The starting design is a 113-residue nanobody set against a DUF2442 domain-containing protein from Treponema.

Target: MIYPTEVQYLHDYELLITFSNGEKRVYDGQDDITQGIFTQLKNKAFFARARIERGTVVWNDELDIAPEALYAESVLCTE

Starting design: QVQLQESGGGLVQPGGSLRLSCAASGTISGMDKMGWYRQAPGKERELVASINSDDYIKYAESVEGRFTISRDNVKNTLYLQMNSLKPEDTAMYYCRDKVHKSWGQGTQVTVSS

The two are predicted to dock like this:
């Protein structure tokens, strides 16, 4: 199973995520921040606090994204 | 570079259907991560539906069950089938290639009686 192991805030609503298979991918959260409870993430300072917890990217106990969604929606970083 | 051209918008009555198309051209290495977005006057552009190369699909809550995203990799065309249209679906609809960060020019959908 592929899951995130590291996360780094880039800018805007973008995260650089390292996955368990060694890939580095850019996740663009722009799509999610207009939806439901994820609207809290429109605050970039809060968005930037993304961390790895419970095997995925988490902001707090209510706000996380499933590992499979992060991998499917992210784009391989080509430098 | 990827160029995107939307079509299929128009005026339709509530409860009606429309099918949007987005033709992709230019430097194409496959339509890996594509999406439909919309923007109503005075509102922010929002995701409607997205699809990736392994058929992972995501819909906005407001359209789930009514809209269907699909693609034809032979024709390099992205589709959005919109059923049970409501006045709140009125917006300019845009196609996006999320890998190349490219936008189309948009096609207007207007739902009114």
């Amino acid at each position: 199973m592929i899951y995130p192991t590291e996360v780094q805030y880039l800018h805007d609503y973008e995260l650089l995520i390292t996955f368990s298979n060694g890939e580095k991918r850019v996740y663009d959260g722009q799509d999610d921040i207009t939806q439901g409870i994820f609207t809290q993430l429109k605050n970039k300072a809060f968005f930037a606090r993304a961390r790895i917890e419970r095997g995925t990217v988490v902001w707090n106990d209510e706000l996380d994204i499933a590992p499979e969604a992060l991998y499917a929606e992210s784009v391989l970083c080509t430098e | 570079q990827v160029q995107l051209q939307e079509s299929g918008g128009g005026l339709v009555q509530p409860g009606g259907s429309l099918r949007l198309s987005c033709a992709a051209s230019g430097t194409i290495s496959g339509m890996d991560k594509m999406g439909w977005y919309r923007q109503a006057p005075g509102k922010e552009r929002e995701l409607v539906a997205s699809i990736n190369s392994d058929d992972y699909i995501k819909y906005a809550e407001s359209v789930e069950g009514r809209f269907t995203i699909s693609r034809d990799n032979v024709k390099n065309t992205l589709y959005l089938q919109m059923n049970s249209l409501k006045p709140e679906d009125t917006a300019m609809y845009y196609c996006r290639d999320k890998v190349h960060k490219s936008w189309g020019q948009g096609t207007q959908v207007t739902v009114s009686s």

All structures and binding outcomes here are computer predictions, not measurements. Residues are numbered sequentially along each chain, not by an antibody scheme.

The binder's CDR1 and CDR2 loops lie against the target's stretch from Ala69 to Val75. Binder lysines pair with the target's acidic Glu14, Asp31, Asp32 and Glu73, while framework residues Tyr37 and Leu47 rest on target Asp31. Each variant is built from, and compared with, the best design so far, called the incumbent.

## Variant 1

Binder Asn52 goes to Ile, Lys58 to Arg and Lys98 to Tyr. On the target, Asn52 hydrogen-bonds to the Ala72 backbone, Lys58 forms salt bridges with Asp32 and Glu73, and Lys98 pairs with Asp31. Predicted engagement with the target fades sharply, and no reliable pose emerges. Removing a hydrogen-bonding amide and a positive charge may both contribute.

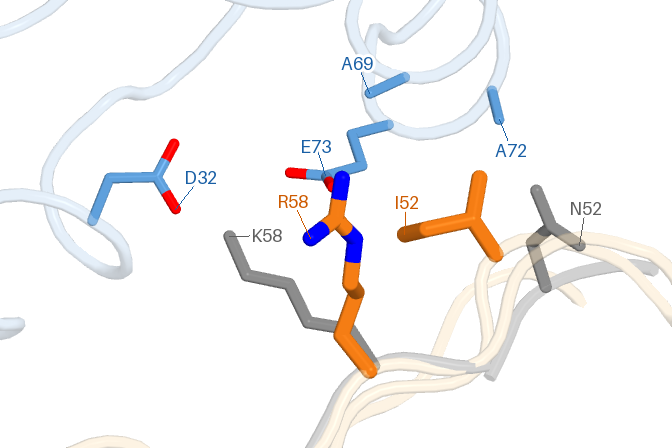
Lys58 to Arg and Asn52 to Ile, overlaid on the incumbent's pose, with old side chains gray, new ones orange, and target Asp32, Ala72 and Glu73 blue. Each close-up shows one of several predicted models, with close polar atoms joined by dashes; the text follows the consensus of the predictions, so the two can differ.

## Variant 2

Binder Lys33 goes to Arg, Tyr56 to Trp and Lys58 to Pro. Lys33 touches target residues Ala72 through Val75, Tyr56 covers Ala69, Ala72 and Glu73, and Lys58 bridges two acids. Together, these substitutions greatly impair predicted binding, leaving the pose uncertain. Proline, which lacks charge and constrains the backbone, is one suspect.

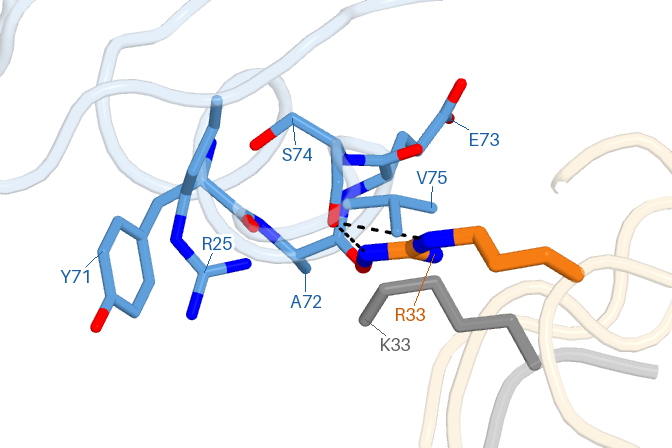
Lys33 to Arg near target Arg25, Ala72, Ser74 and Val75.

## Variant 3

Binder Val99, which rests against target Val75, goes to Trp. Expected affinity goes down steeply. No dependable pose remains, suggesting that the large indole ring does not fit here.

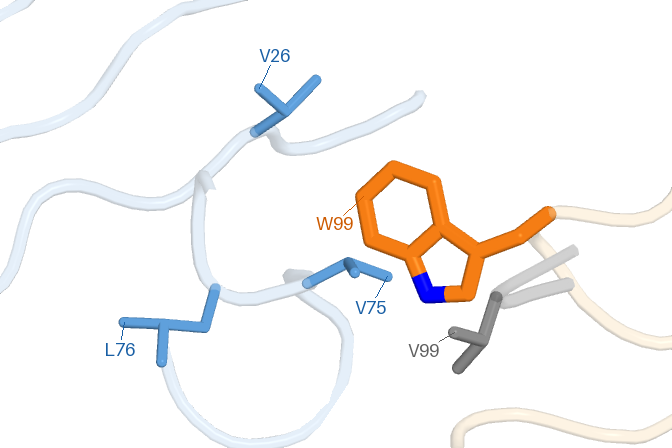
Val99 to Trp, overlaid on the incumbent's pose near target Val26, Val75 and Leu76.

## Variant 4

Binder Asp32 goes to Glu, Asn52 to Ser and Val99 to Gln. The first has no stable contact, while the others meet target Ala72 and Val75, respectively. The variant is predicted to perform far worse than the incumbent, and its placement is unclear. Serine may be too short to replace asparagine, though its effect is not isolated.

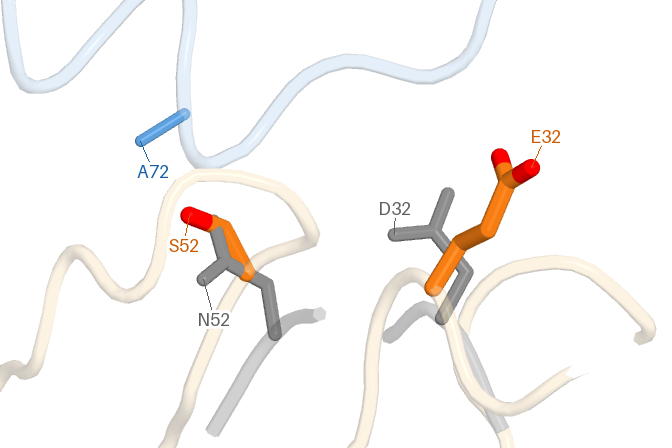
Asn52 to Ser and Asp32 to Glu, with target Ala72.

## Variant 5

Binder Lys33 goes to Leu, Asn52 to Tyr and Val99 to Thr. The first two hydrogen-bond to the target's backbone, and Val99 touches its Val75. Modelled binding stays about where it was, so the incumbent stands. Leu33 and Thr99 meet Val75 and Tyr52 lies on Glu73, while binder Glu44 loses its salt bridge to target Lys42. Gains and losses may cancel.

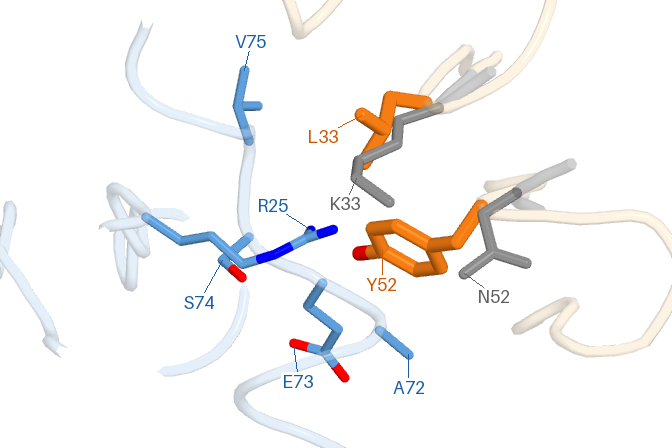
Lys33 to Leu and Asn52 to Tyr near target Arg25, Glu73 and Val75.

## Variant 6

Binder Tyr56, which covers target Ala69 and Ala72 and hydrogen-bonds to Glu73, goes to Val. The predicted complex is much looser, with no settled pose. Valine probably cannot span the helix surface as a flat ring does.

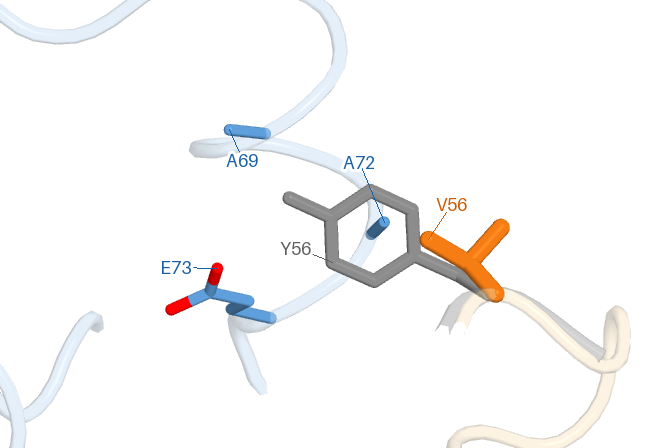
Tyr56 to Val, overlaid on the incumbent's pose at target Ala69, Ala72 and Glu73.

## Variant 7

Binder Tyr56, on that same target helix, goes to Leu. Predicted engagement fades, and the pose is again unreliable. The loss is smaller than with valine, perhaps because leucine replaces more of the ring's bulk.

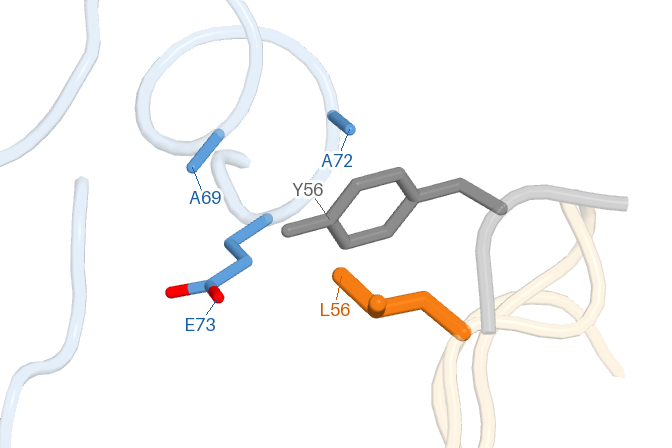
Tyr56 to Leu beside target Ala69, Ala72 and Glu73.

## Variant 8

Binder Lys33 goes to Leu and Val99 to Gln. Both touch target Val75, and Lys33 also bonds to the Ala72 and Ser74 backbone while sitting near positively charged Arg25. The pair improves predicted binding, and this variant becomes the incumbent.

Leu33 nestles against Glu73 and Val75, and Gln99 still meets Val75. Binder Ser53 takes over hydrogen bonding to Ala72 from Asn52, which now touches Glu73, and Tyr56 loses its hydrogen bond. Relief of repulsion from Arg25 plausibly helps, but neither substitution is tested alone.

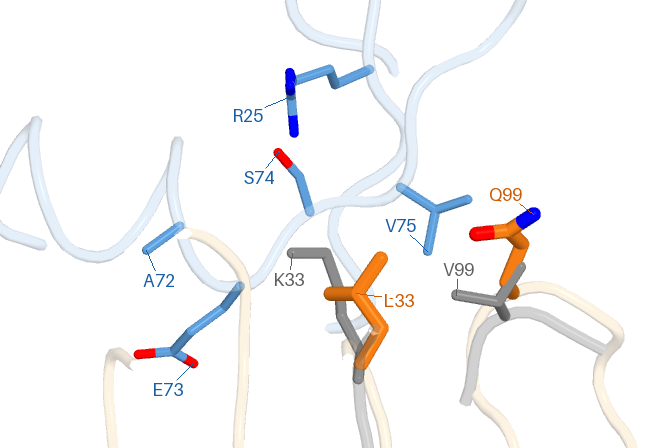
Lys33 to Leu and Val99 to Gln near target Arg25, Glu73 and Val75.

## Variant 9

Binder Leu33, lying against target Glu73 and Val75, goes to Asp. Computed affinity goes down. The binder shifts, Asp33 retains only Val75, and Asn52 and Ser53 lose their contacts. A carboxylate probably suits neither acidic Glu73 nor nonpolar Val75.

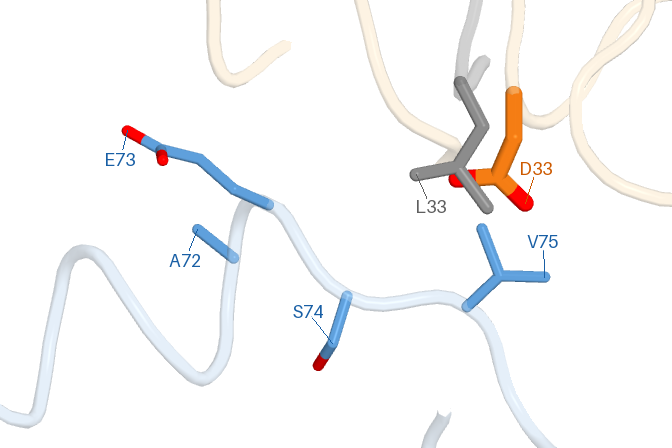
Leu33 to Asp beside target Glu73 and Val75.

## Variant 10

Binder Lys58, paired with target Asp32 and Glu73, goes to Arg. The variant is predicted to outperform the incumbent and replaces it. Arg58 keeps both salt bridges and also touches target Asp31, likely thanks to its longer reach and broad guanidinium group. This suggests that the loss in variant 1 comes from its other substitutions.

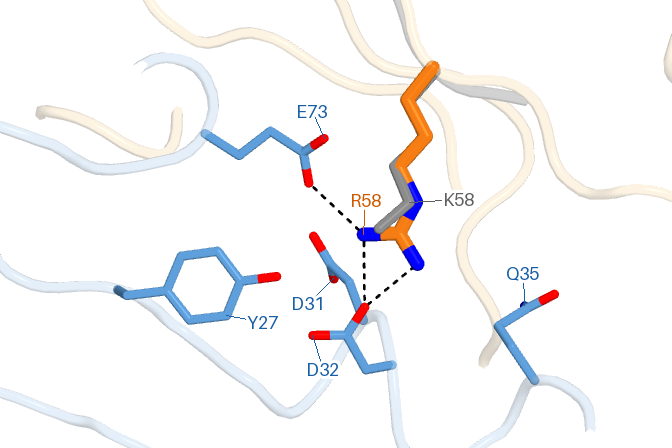
Lys58 to Arg among target Asp31, Asp32 and Glu73.

## Variant 11

Binder Asn52 goes to Ser and Arg58 to Lys. In this incumbent, Asn52 again bonds to target Ala72, while Arg58 contacts three acids. Predicted binding gets much worse, with no trustworthy pose. Undoing the arginine gain may explain part of the drop, with serine adding to it.

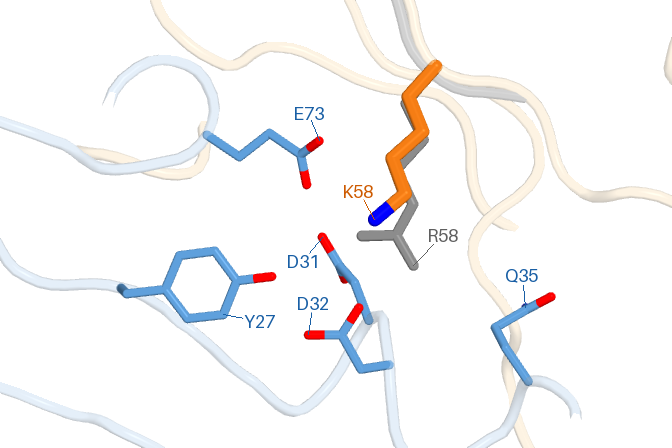
Arg58 to Lys, overlaid on the incumbent's pose at target Asp31, Asp32 and Glu73.

## Variant 12

Binder Leu33 goes to Asp, Tyr56 to Glu and Lys101 to Ser. Leu33 and Tyr56 both touch target Glu73 and its neighbors, while Lys101 only grazes Glu14. The modelled complex is far looser and its arrangement uncertain. Two new negative charges near Glu73 probably repel it.

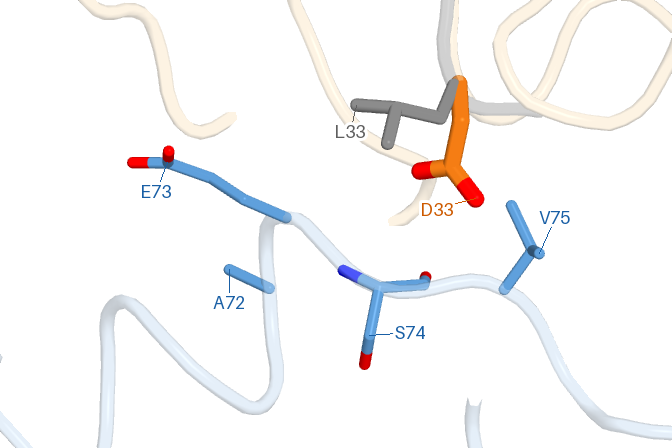
Leu33 to Asp, overlaid on the incumbent's pose near target Glu73 and Val75.

## Variant 13

Binder Ser53 goes to Lys, Arg58 to Lys and His100 to Thr. Of these, only Arg58 holds steady contacts in the incumbent, with target Asp31, Asp32 and Glu73. Predicted engagement intensifies, and all three substitutions are carried forward.

Lys58 keeps both salt bridges and leans on Glu73, and binder Gln99 regains contact with Val75. Lys53 and Thr100 find no lasting partner, so the contacts do not clearly explain the gain.

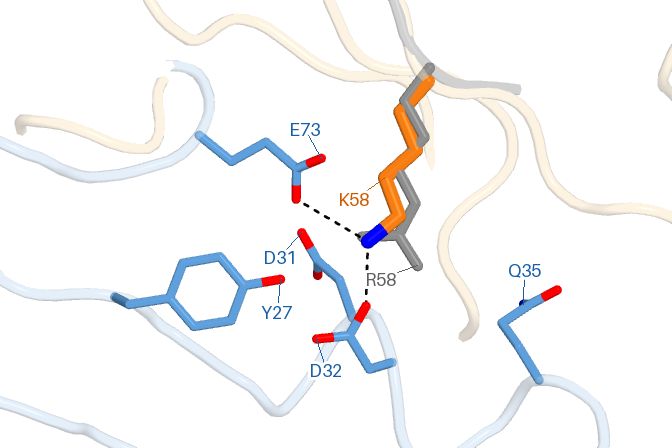
Arg58 to Lys near target Asp31, Asp32 and Glu73.

## Variant 14

Binder Lys98, salt-bridged to target Asp31, goes to Arg. This substitution severely impairs predicted binding. Arg98 still forms the bridge, so the contacts leave the loss unexplained. Preserving charge does not guarantee a harmless substitution.

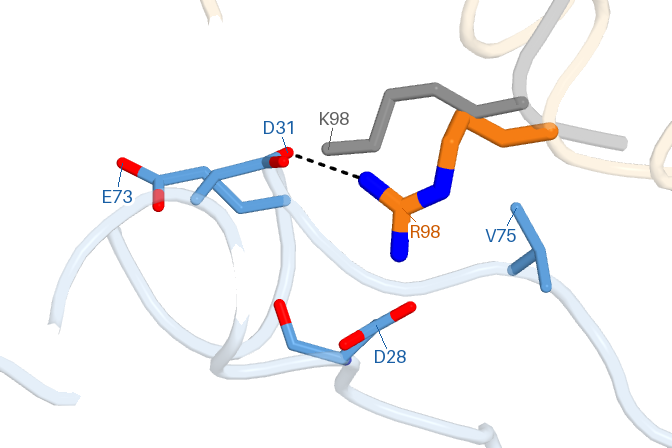
Lys98 to Arg near target Asp28 and Asp31.

## Variant 15

Binder Leu33 goes to Phe, Tyr56 to Asp and Gln99 to His. Leu33 and Gln99 share target Val75, while Tyr56 covers the helix and again hydrogen-bonds to Glu73. Expected affinity falls a long way, and no clear pose is found. Crowding around Val75 and an acid replacing the tyrosine could both contribute.

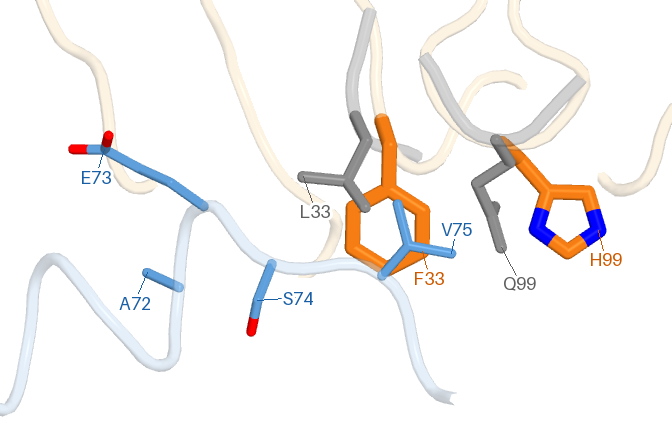
Leu33 to Phe and Gln99 to His, overlaid on the incumbent's pose near target Glu73 and Val75.

## Variant 16

Binder Ser29 goes to Ala, Met34 to Ile and Asn52 to Ser. Only Asn52 has a stable contact, its bond to target Ala72. The variant is predicted to fare far worse than the incumbent.

Ser52 scarcely reaches Ala72. Binder Asp32 gains contact with target Val75 and joins Gln99 in bonding to the target's Leu76 backbone. However, Leu33 leaves Val75, Glu44 loses its salt bridge and Tyr56 its hydrogen bond. Serine's short reach is again a plausible cause, though unproven.

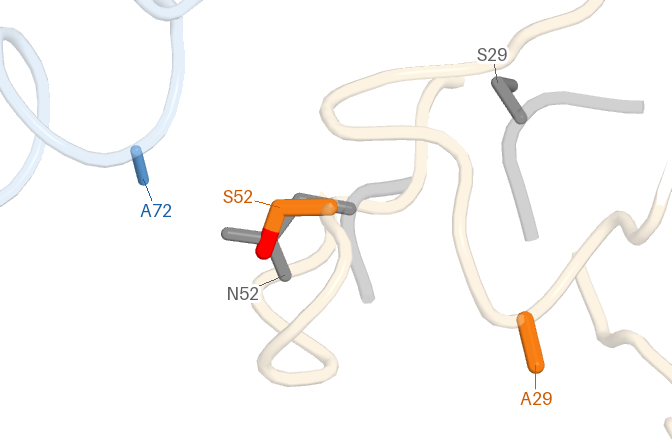
Asn52 to Ser and Ser29 to Ala, with target Ala72.

## The resulting design

Variant 13 is the best overall, differing from the start by Lys33 to Leu, Ser53 to Lys, Val99 to Gln and His100 to Thr. It is predicted to bind far better than the starting design, with moderate confidence in the modelled interface.

Final design: QVQLQESGGGLVQPGGSLRLSCAASGTISGMDLMGWYRQAPGKERELVASINKDDYIKYAESVEGRFTISRDNVKNTLYLQMNSLKPEDTAMYYCRDKQTKSWGQGTQVTVSS

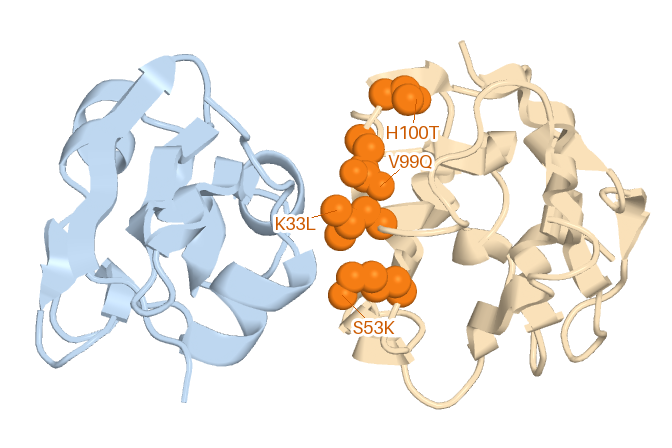
The whole final complex, with the target pale blue, the binder pale orange and side chains that differ from the start as orange spheres.

The predictions favor positive binder side chains facing the target's acids: Lys98 at Asp31, Lys101 at Glu14, and Lys or Arg at position 58 between Asp32 and Glu73. Arginine wins the direct comparison at 58 but is costly at 98. The unchanged framework adds support, with Tyr37 and Leu47 on target Asp31, Glu44 at Lys42, Glu46 at Thr34 and Glu61 at Gln35.

Along the target's Ala69 to Glu73 helix, they favor the binder's Tyr56 ring and Asn52 amide, although tyrosine at 52 is tolerated in one combination. Around target Val75, they favor uncharged side chains of moderate size, such as Leu33 with Gln99. They argue against acids at binder positions 33 and 56, smaller aliphatic residues at 56 and tryptophan at 99. Serine at 52 is also suspect, since every variant carrying it shows a large predicted loss.